# Fitting a minibinder to a YqcC-like protein

The starting design is a helical minibinder of 89 residues, set against a bacterial YqcC-like domain-containing protein. Every structure and binding effect here is computed, not measured.

Target: MTAENIHQEIREHLLQLEAELQVQKLWSAVAPDPKALESTTPFMYDTLKLHEWLQWVFIPRLRAVIDAKGSLPHQSHVYPLADHEWQQRTDFDKQQLLRLLNRIDATLNGCEMTPASTPDTKH

Starting design: SKIEKEFKEILEEFKKLVKELEEKDDDDKKDKMIAVIEKIVKIGEKDEKYREKFLKFGKDMLKKDMPKSVKFFFYLLIGQLNLQKSLFQ

This is the structural model for those sequences.
């Protein structure tokens, strides 16, 4: 799979993730406080809810990498984080969001310099 | 060296908190764990050798059985170390 194919795949996954966040009413037109975005805590865990981090950090920064034809992350473990954070949430339907994050992780993990492991692990 | 001493000290603190959190769900210990992870990330920013050591440690630990609430901290650690290099540089 070429680098352009992986970039196109991630771009498509990010579009679907954005659309699903909107469907679940987790997408906001109002940006967080700029100070919240300056957090150095992992995933800005102290200042942002996970869906806010996805909307304002994860999605736009990955899009910027793709638009610049840069190197995507070699490993990603956002799905297990989301699965934990949303385990007791009943105010939205998390299943499609979790499937999309799992797919993004799987695609990004296939970008590592050990390419034989990722396409086969989906099966 | 000074970085090697920092690495060993923070790794021991992380391991201690893992054991304590495996025994009891404690909000104060969770806050301390987040602070420890932040320090680990800073060490990894200074020296790629230690970033790789922390990544290997985290992945090896995830192969073990542990409570889901403890696994969360390993996912935070591994996720930030990986994304930090690609998204913030």
């Amino acid at each position: 799979m070429t680098a352009e194919n992986i970039h196109q795949e991630i771009r498509e996954h990010l579009l679907q993730l954005e659309a699903e966040l909107q469907v679940q009413k987790l997408w906001s037109a109002v940006a967080p406080d700029p100070k919240a975005l300056e957090s150095t805590t992992p995933f800005m865990y102290d200042t942002l809810k996970l869906h806010e981090w996805l909307q304002w950090v994860f999605i736009p920064r990955l899009r910027a990498v793709i638009d610049a034809k840069g190197s995507l992350p070699h490993q990603s473990h956002v799905y297990p984080l989301a699965d934990h954070e949303w385990q007791q949430r009943t105010d939205f339907d998390k299943q499609q969001l979790l499937r999309l994050l799992n797919r993004i992780d799987a695609t990004l993990n296939g970008c590592e310099m050990t390419p034989a492991s990722t396409p086969d692990t989906k099966h | 060296s000074k970085i090697e001493k920092e690495f060993k000290e923070i790794l021991e603190e992380f391991k201690k908190l893992v054991k304590e959190l495996e025994e009891k769900d404690d909000d104060d210990k969770k806050d301390k764990m987040i602070a420890v992870i932040e320090k680990i990330v800073k060490i990894g920013e200074k020296d790629e050798k230690y970033r790789e050591k922390f990544l290997k440690f985290g992945k090896d630990m995830l192969k073990k059985d542990m409570p889901k609430s403890v696994k969360f901290f390993f996912y935070l650690l591994i996720g930030q170390l990986n994304l930090q290099k690609s998204l913030f540089q």

The binder's fourth helix supplies most of the interface. Its Phe72, Tyr75 and Leu76 gather around target Pro80 and Leu81, while its Leu83 meets target Phe43, Trp53, Phe58 and Pro73. The second helix rests on the target loop spanning Thr40 to Tyr45.

Each mutant is built on the incumbent, the best design so far, and compared with it. All edits are to the binder.

## 1. Ile37→Val and Glu38→Asp

What happens when two side chains in the second helix each lose a carbon? Binding is predicted to weaken sharply, so the starting design stays.

Binder Ile37 rests on target Pro42, and binder Glu38 hydrogen-bonds to target Thr40. Shorter residues may fail to reach this loop, but the mutant cannot be placed reliably, and neither edit is tested alone.

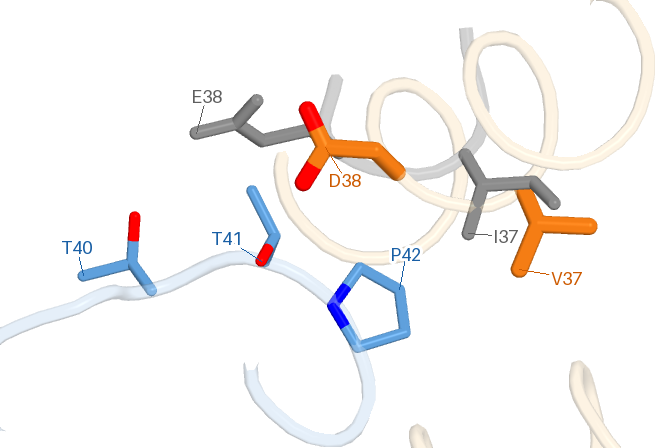
Ile37→Val and Glu38→Asp near target Thr40, Thr41 and Pro42, with old side chains gray, new ones orange and target residues blue. Each close-up shows one of several predicted models, with close polar atoms joined by dashes; some don't hold up in repeat predictions, and the text doesn't count them.

## 2. Gln80→Thr

How does a shorter, branched residue fare at this position in the fourth helix? It is predicted to strengthen binding, and Thr80 is carried forward.

Gln80 touches target Pro42 and hydrogen-bonds to the backbone of target Phe43. Threonine keeps the proline contact, while binder Gln84 takes over the hydrogen bond. Threonine's methyl group plausibly suits the nonpolar proline ring.

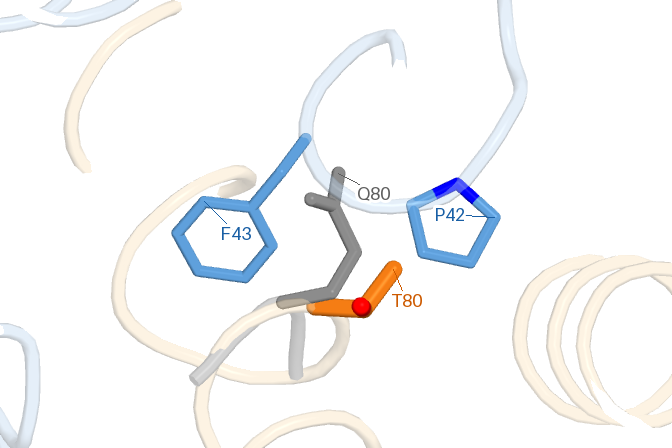
Gln80→Thr beside target Pro42 and Phe43.

## 3. Thr80→Asn

And what of asparagine in the same place? Predicted binding becomes far weaker, and Thr80 remains.

Threonine lies against target Pro42, whereas the asparagine mutant has no dependable bound arrangement. Shortness alone is evidently not enough. Both threonine and the longer glutamine may offer the proline more nonpolar surface.

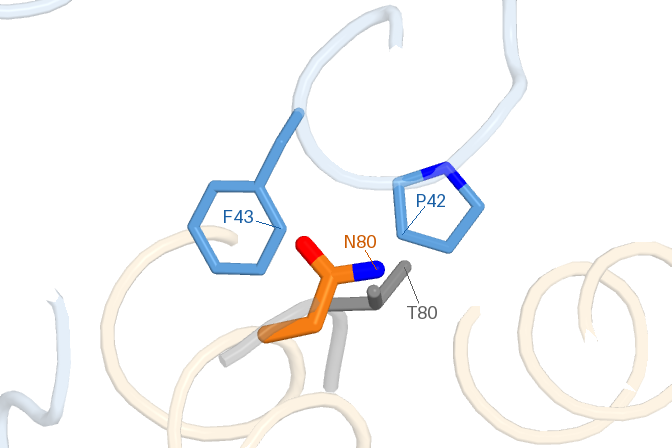
Thr80→Asn beside target Pro42 and Phe43.

## 4. Lys68→Asn and Ser86→Leu

What comes of editing both ends of the fourth helix? The pair is predicted to weaken binding and is dropped.

Position 68 trades a salt bridge with target Asp83 for a hydrogen bond from its backbone to target His84. Ser86 touches target Pro73, but leucine instead reaches target Phe58, Arg61 and Leu62, and binder Leu87 loses the last two. The new leucine may displace its neighbour, although either edit could contribute.

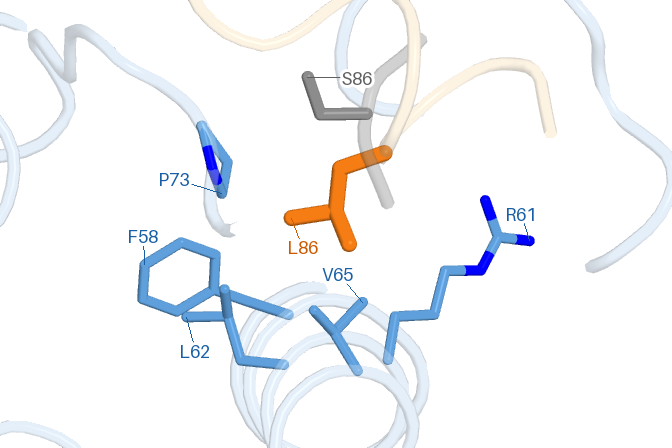
Ser86→Leu among target Phe58, Arg61, Leu62 and Pro73.

## 5. Leu76→Phe and Gly79→Thr

What does added bulk in the middle of the fourth helix do? It strengthens predicted binding, and this mutant becomes the incumbent.

Phe76 retains leucine's contacts with target Pro42, Phe43 and Leu81 and adds target Tyr45. Gly79 only grazes target Phe43, whereas threonine settles against it and hydrogen-bonds to the backbone of target His77. A ring among aromatic neighbours and a small polar group filling a gap both make chemical sense, but the credit cannot be divided.

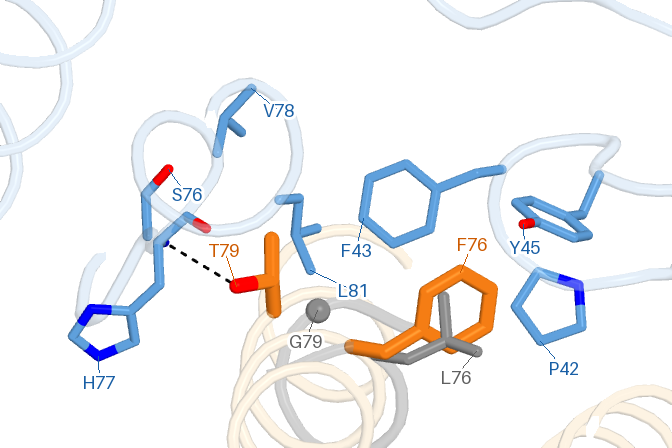
Leu76→Phe and Gly79→Thr with target Pro42, Phe43, Tyr45, His77 and Leu81.

## 6. Lys59→Glu

Does reversing a charge in the third helix matter? Predicted binding is essentially unchanged, so Lys59 stays.

In the incumbent, lysine leans on target Gln75, and glutamate hydrogen-bonds to the same residue. That partner is neutral and can both donate and accept hydrogen bonds, which may explain why either charge serves.

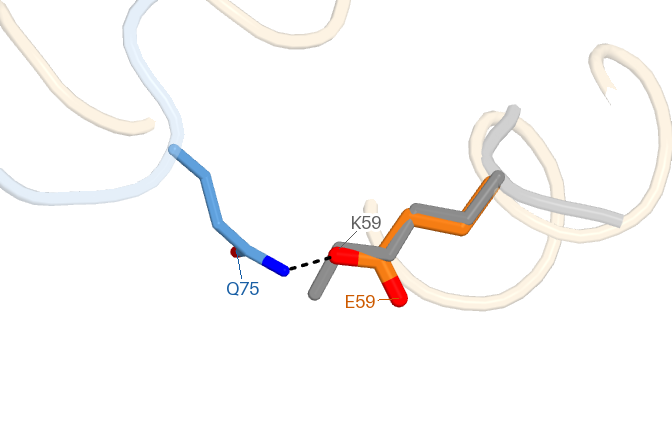
Lys59→Glu next to target Gln75.

## 7. Asp65→Gly and Ser86→Asn

How does a loop glycine combine with an amide late in the fourth helix? Together they are predicted to weaken binding, and neither is kept.

Position 65 has no lasting target contact in either form. Asn86 merely brushes target Val65, Ser71 and Pro73, where serine sits against the proline, and binder Phe88 loses target Val57 and Arg61. Asparagine may unsettle the helix end, though a more flexible loop could also be costly.

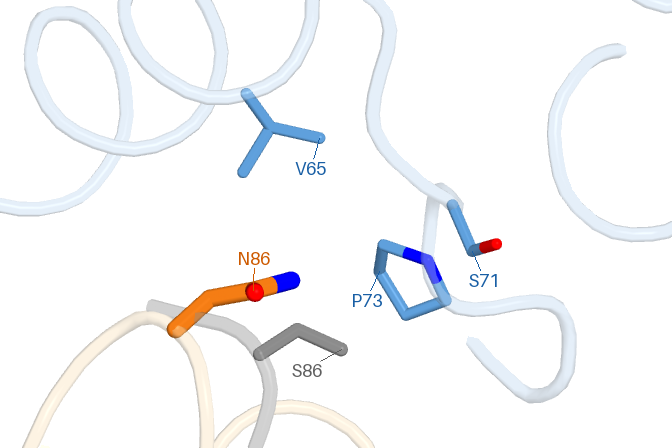
Ser86→Asn near target Val65, Ser71 and Pro73, with the old binder overlaid on the new pose.

## 8. Ile78→Met

What if one hydrophobic residue replaces another? Modelled binding weakens, leaving Ile78 in place.

Isoleucine presses against target His77, while methionine only skims it and target Gln75. Nearby, binder Asn82 loses its hold on target His74, and binder Lys59 leaves target Gln75. The stiffer, branched isoleucine may support this target loop better.

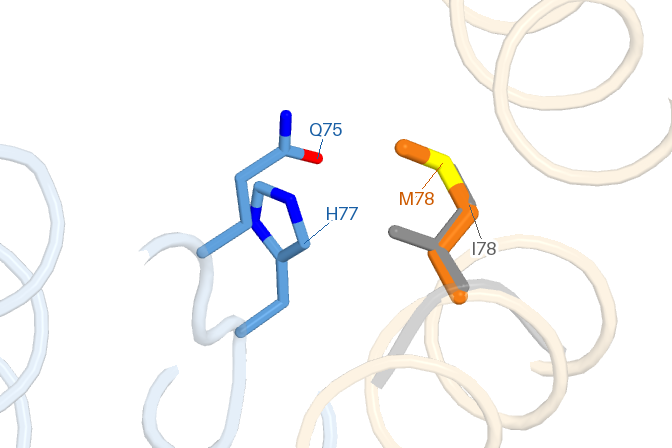
Ile78→Met beside target Gln75 and His77.

## 9. Thr79→Tyr

How does position 79 respond to an aromatic ring? The edit is predicted to weaken binding greatly and is discarded.

Thr79 fits against target Phe43 and bonds to the backbone of target His77. With tyrosine, no trustworthy complex emerges. A site that accepts glycine or threonine probably lacks room for so large a group.

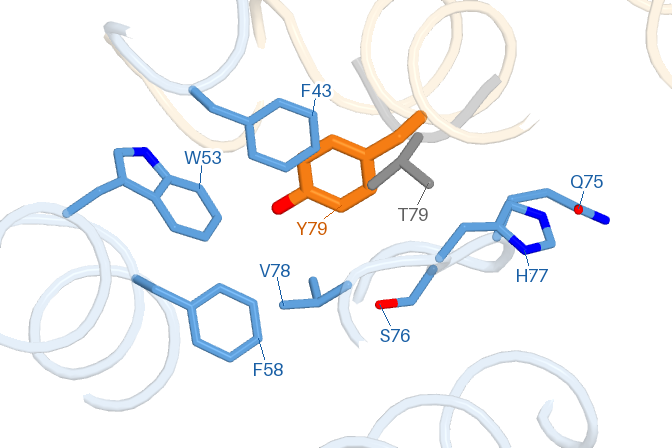
Thr79→Tyr among target Phe43, Trp53, Phe58 and His77.

## 10. Leu55→Ala and Tyr75→Gly

What follows from trimming side chains in the third and fourth helices? Expected binding is much weaker, and the incumbent stands.

Leu55 hardly reaches target Gln75, but Tyr75 covers target His77, Pro80 and Leu81. The mutant's placement is uncertain. Losing tyrosine is the likelier cause, since glycine removes that surface and tends to destabilize helices, but the edit is not isolated.

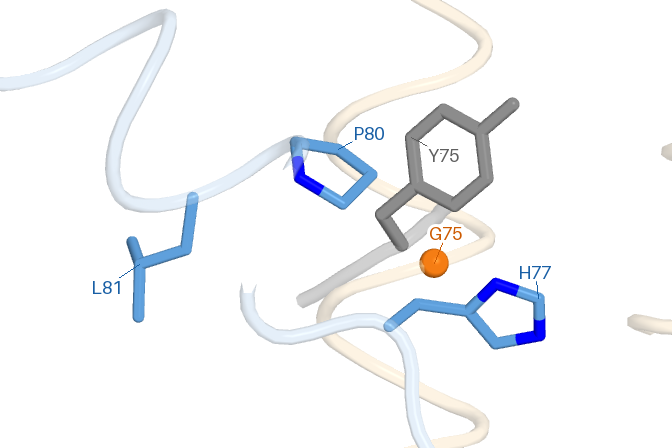
Tyr75→Gly facing target His77, Pro80 and Leu81.

## 11. Phe72→Tyr and Ile78→Trp

What do two larger residues capable of hydrogen bonding bring? They are predicted to weaken binding severely, so both are dropped.

Tyr72 keeps phenylalanine's contacts with target Leu81 and His84, but hydrogen-bonds to target Glu85 instead of packing against it. Trp78 retains target His77 and bonds to target Gln75. Meanwhile, binder Tyr75 loses target Leu81, and binder Lys59 and Asn82 lose loop contacts. The added bulk may disturb more than the new bonds repay.

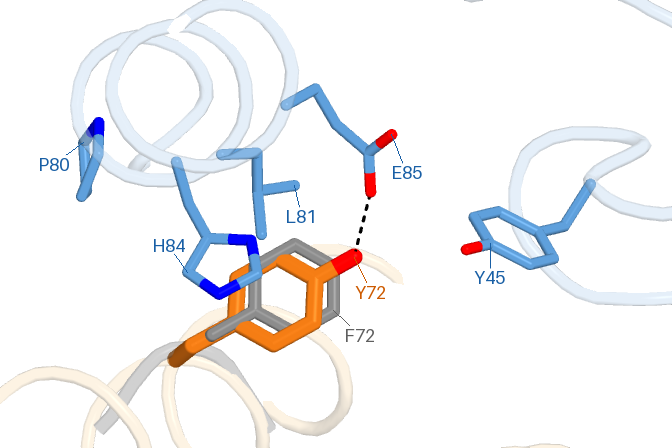
Phe72→Tyr with target Tyr45, Leu81, His84 and Glu85.

## 12. Asn82→Ser

How does a smaller polar residue do at position 82? Binding is predicted to strengthen, and Ser82 joins the incumbent.

Asparagine hydrogen-bonds to the backbones of target His74 and Gln75 and to the latter's side chain. Serine keeps the Gln75 backbone bond and nestles against that residue. The contacts alone do not explain the gain, though serine may fit the loop with less strain.

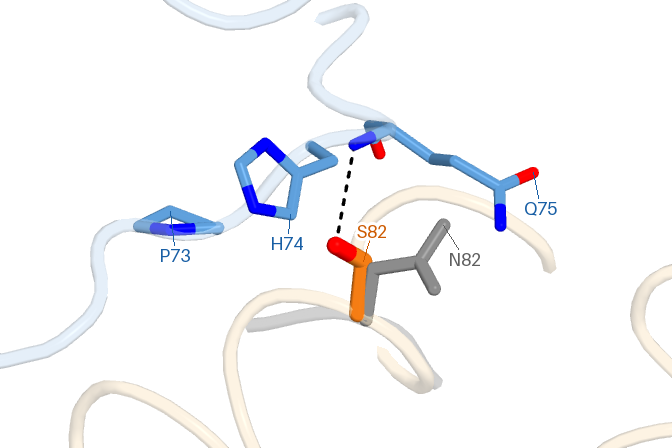
Asn82→Ser along target Pro73, His74 and Gln75.

## 13. Glu38→Gln and Thr79→Ile

What is the effect of removing a charge and a hydroxyl? Predicted binding weakens steeply, and neither edit survives.

Gln38, like glutamate, bonds to target Thr40 and touches target Pro42. Ile79 contacts target Phe43, His77 and Val78, but lacks threonine's bond to the His77 backbone. Burying that backbone without a partner may be expensive, although the edit at 38 could share the blame.

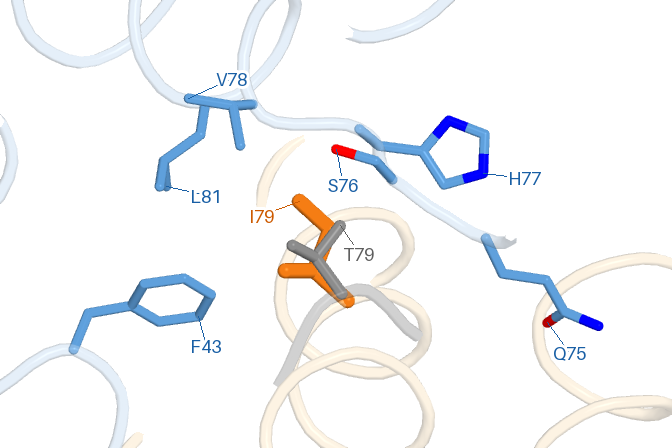
Thr79→Ile near target Phe43, His77 and Val78.

## 14. Leu55→Asp and Ser69→Asp

Do two acidic residues at the rim make a difference? Computed binding stays about level, and the incumbent is retained.

Glancing contacts become hydrogen bonds, from Asp55 to target Gln75 and from Asp69 to target His84, while binder Tyr75 loses target Leu81. Bonds at the rim compete with water and may add little.

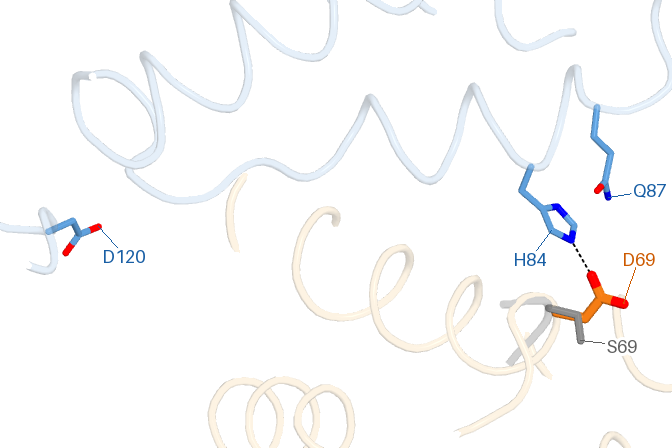
Ser69→Asp near target His84, Gln87 and Asp120.

## 15. Ser86→Met

What does a long, flexible side chain do at position 86? It is predicted to weaken binding, so serine stays.

Methionine keeps target Pro73 and adds target Arg61, Leu62 and Val65. However, binder Leu87 loses target Arg61 and Leu62, and binder Phe88 loses target Val57. This single edit supports the inference from the leucine and asparagine mutants that larger residues here disrupt their neighbours.

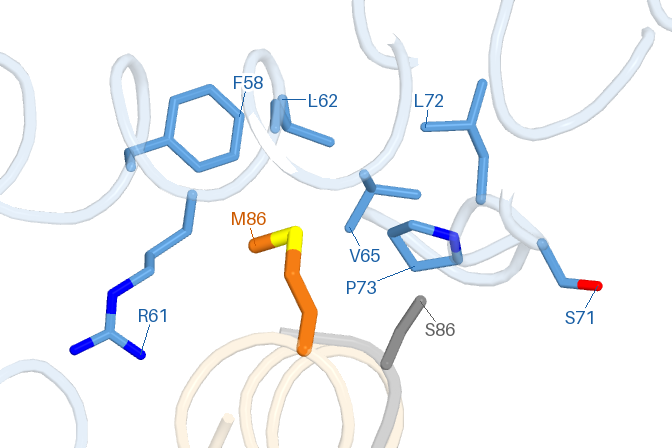
Ser86→Met among target Arg61, Leu62, Val65 and Pro73.

## 16. Lys68→Ser

What happens when serine replaces this lysine early in the fourth helix? Predicted binding scarcely moves, and Lys68 remains.

Lysine forms a salt bridge with target Asp83 and a hydrogen bond with target Ser117, whereas serine just grazes target His84. Those polar links appear dispensable, which points toward Leu86 as the liability in mutant 4.

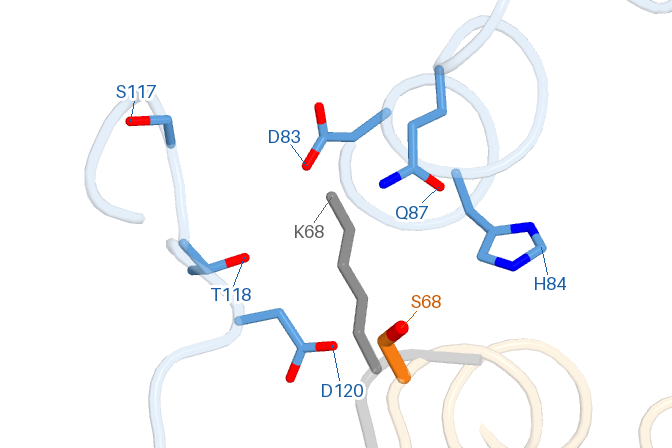
Lys68→Ser near target Asp83, His84 and Ser117.

## What this target wants from a binder

The best design is mutant 12, which carries Leu76→Phe, Gly79→Thr, Gln80→Thr and Asn82→Ser and is predicted to bind far more strongly than the start.

Final design: SKIEKEFKEILEEFKKLVKELEEKDDDDKKDKMIAVIEKIVKIGEKDEKYREKFLKFGKDMLKKDMPKSVKFFFYFLITTLSLQKSLFQ

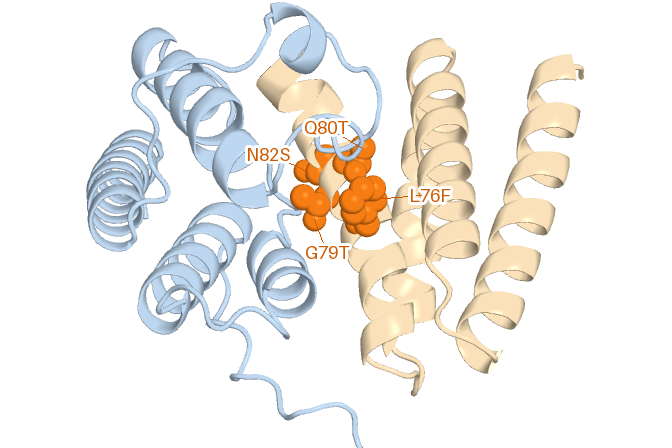
The final complex, with the target pale blue, the binder pale orange and side chains that differ from the start as orange spheres.

The predictions favor a hydrophobic face on the binder's fourth helix. Its aromatic Phe72, Tyr75 and Phe76 surround target Leu81, its branched Ile78 meets target His77, and its Leu83, Leu87 and Phe88 cover the target's helical surface from Trp53 to Leu62. From the second helix, Ile34 and Glu38 hold the target loop at Tyr45 and Thr40.

Where the fourth helix runs close to target loops, the predictions favor small hydroxyl-bearing residues: Thr79 by target Phe43 and His77, Thr80 by target Pro42, Ser82 by target Gln75 and Ser86 by target Pro73. The charge changes tried at binder positions 55, 59, 68 and 69 bring no predicted gain.

They disfavor methionine at 78, tyrosine at 79, asparagine at 80 and enlargement at 86. Paired edits also caution against shortening 37 and 38, stripping Tyr75, enlarging 72 and 78, or losing the hydroxyl at 79. Any new contact should be weighed against what its neighbours give up.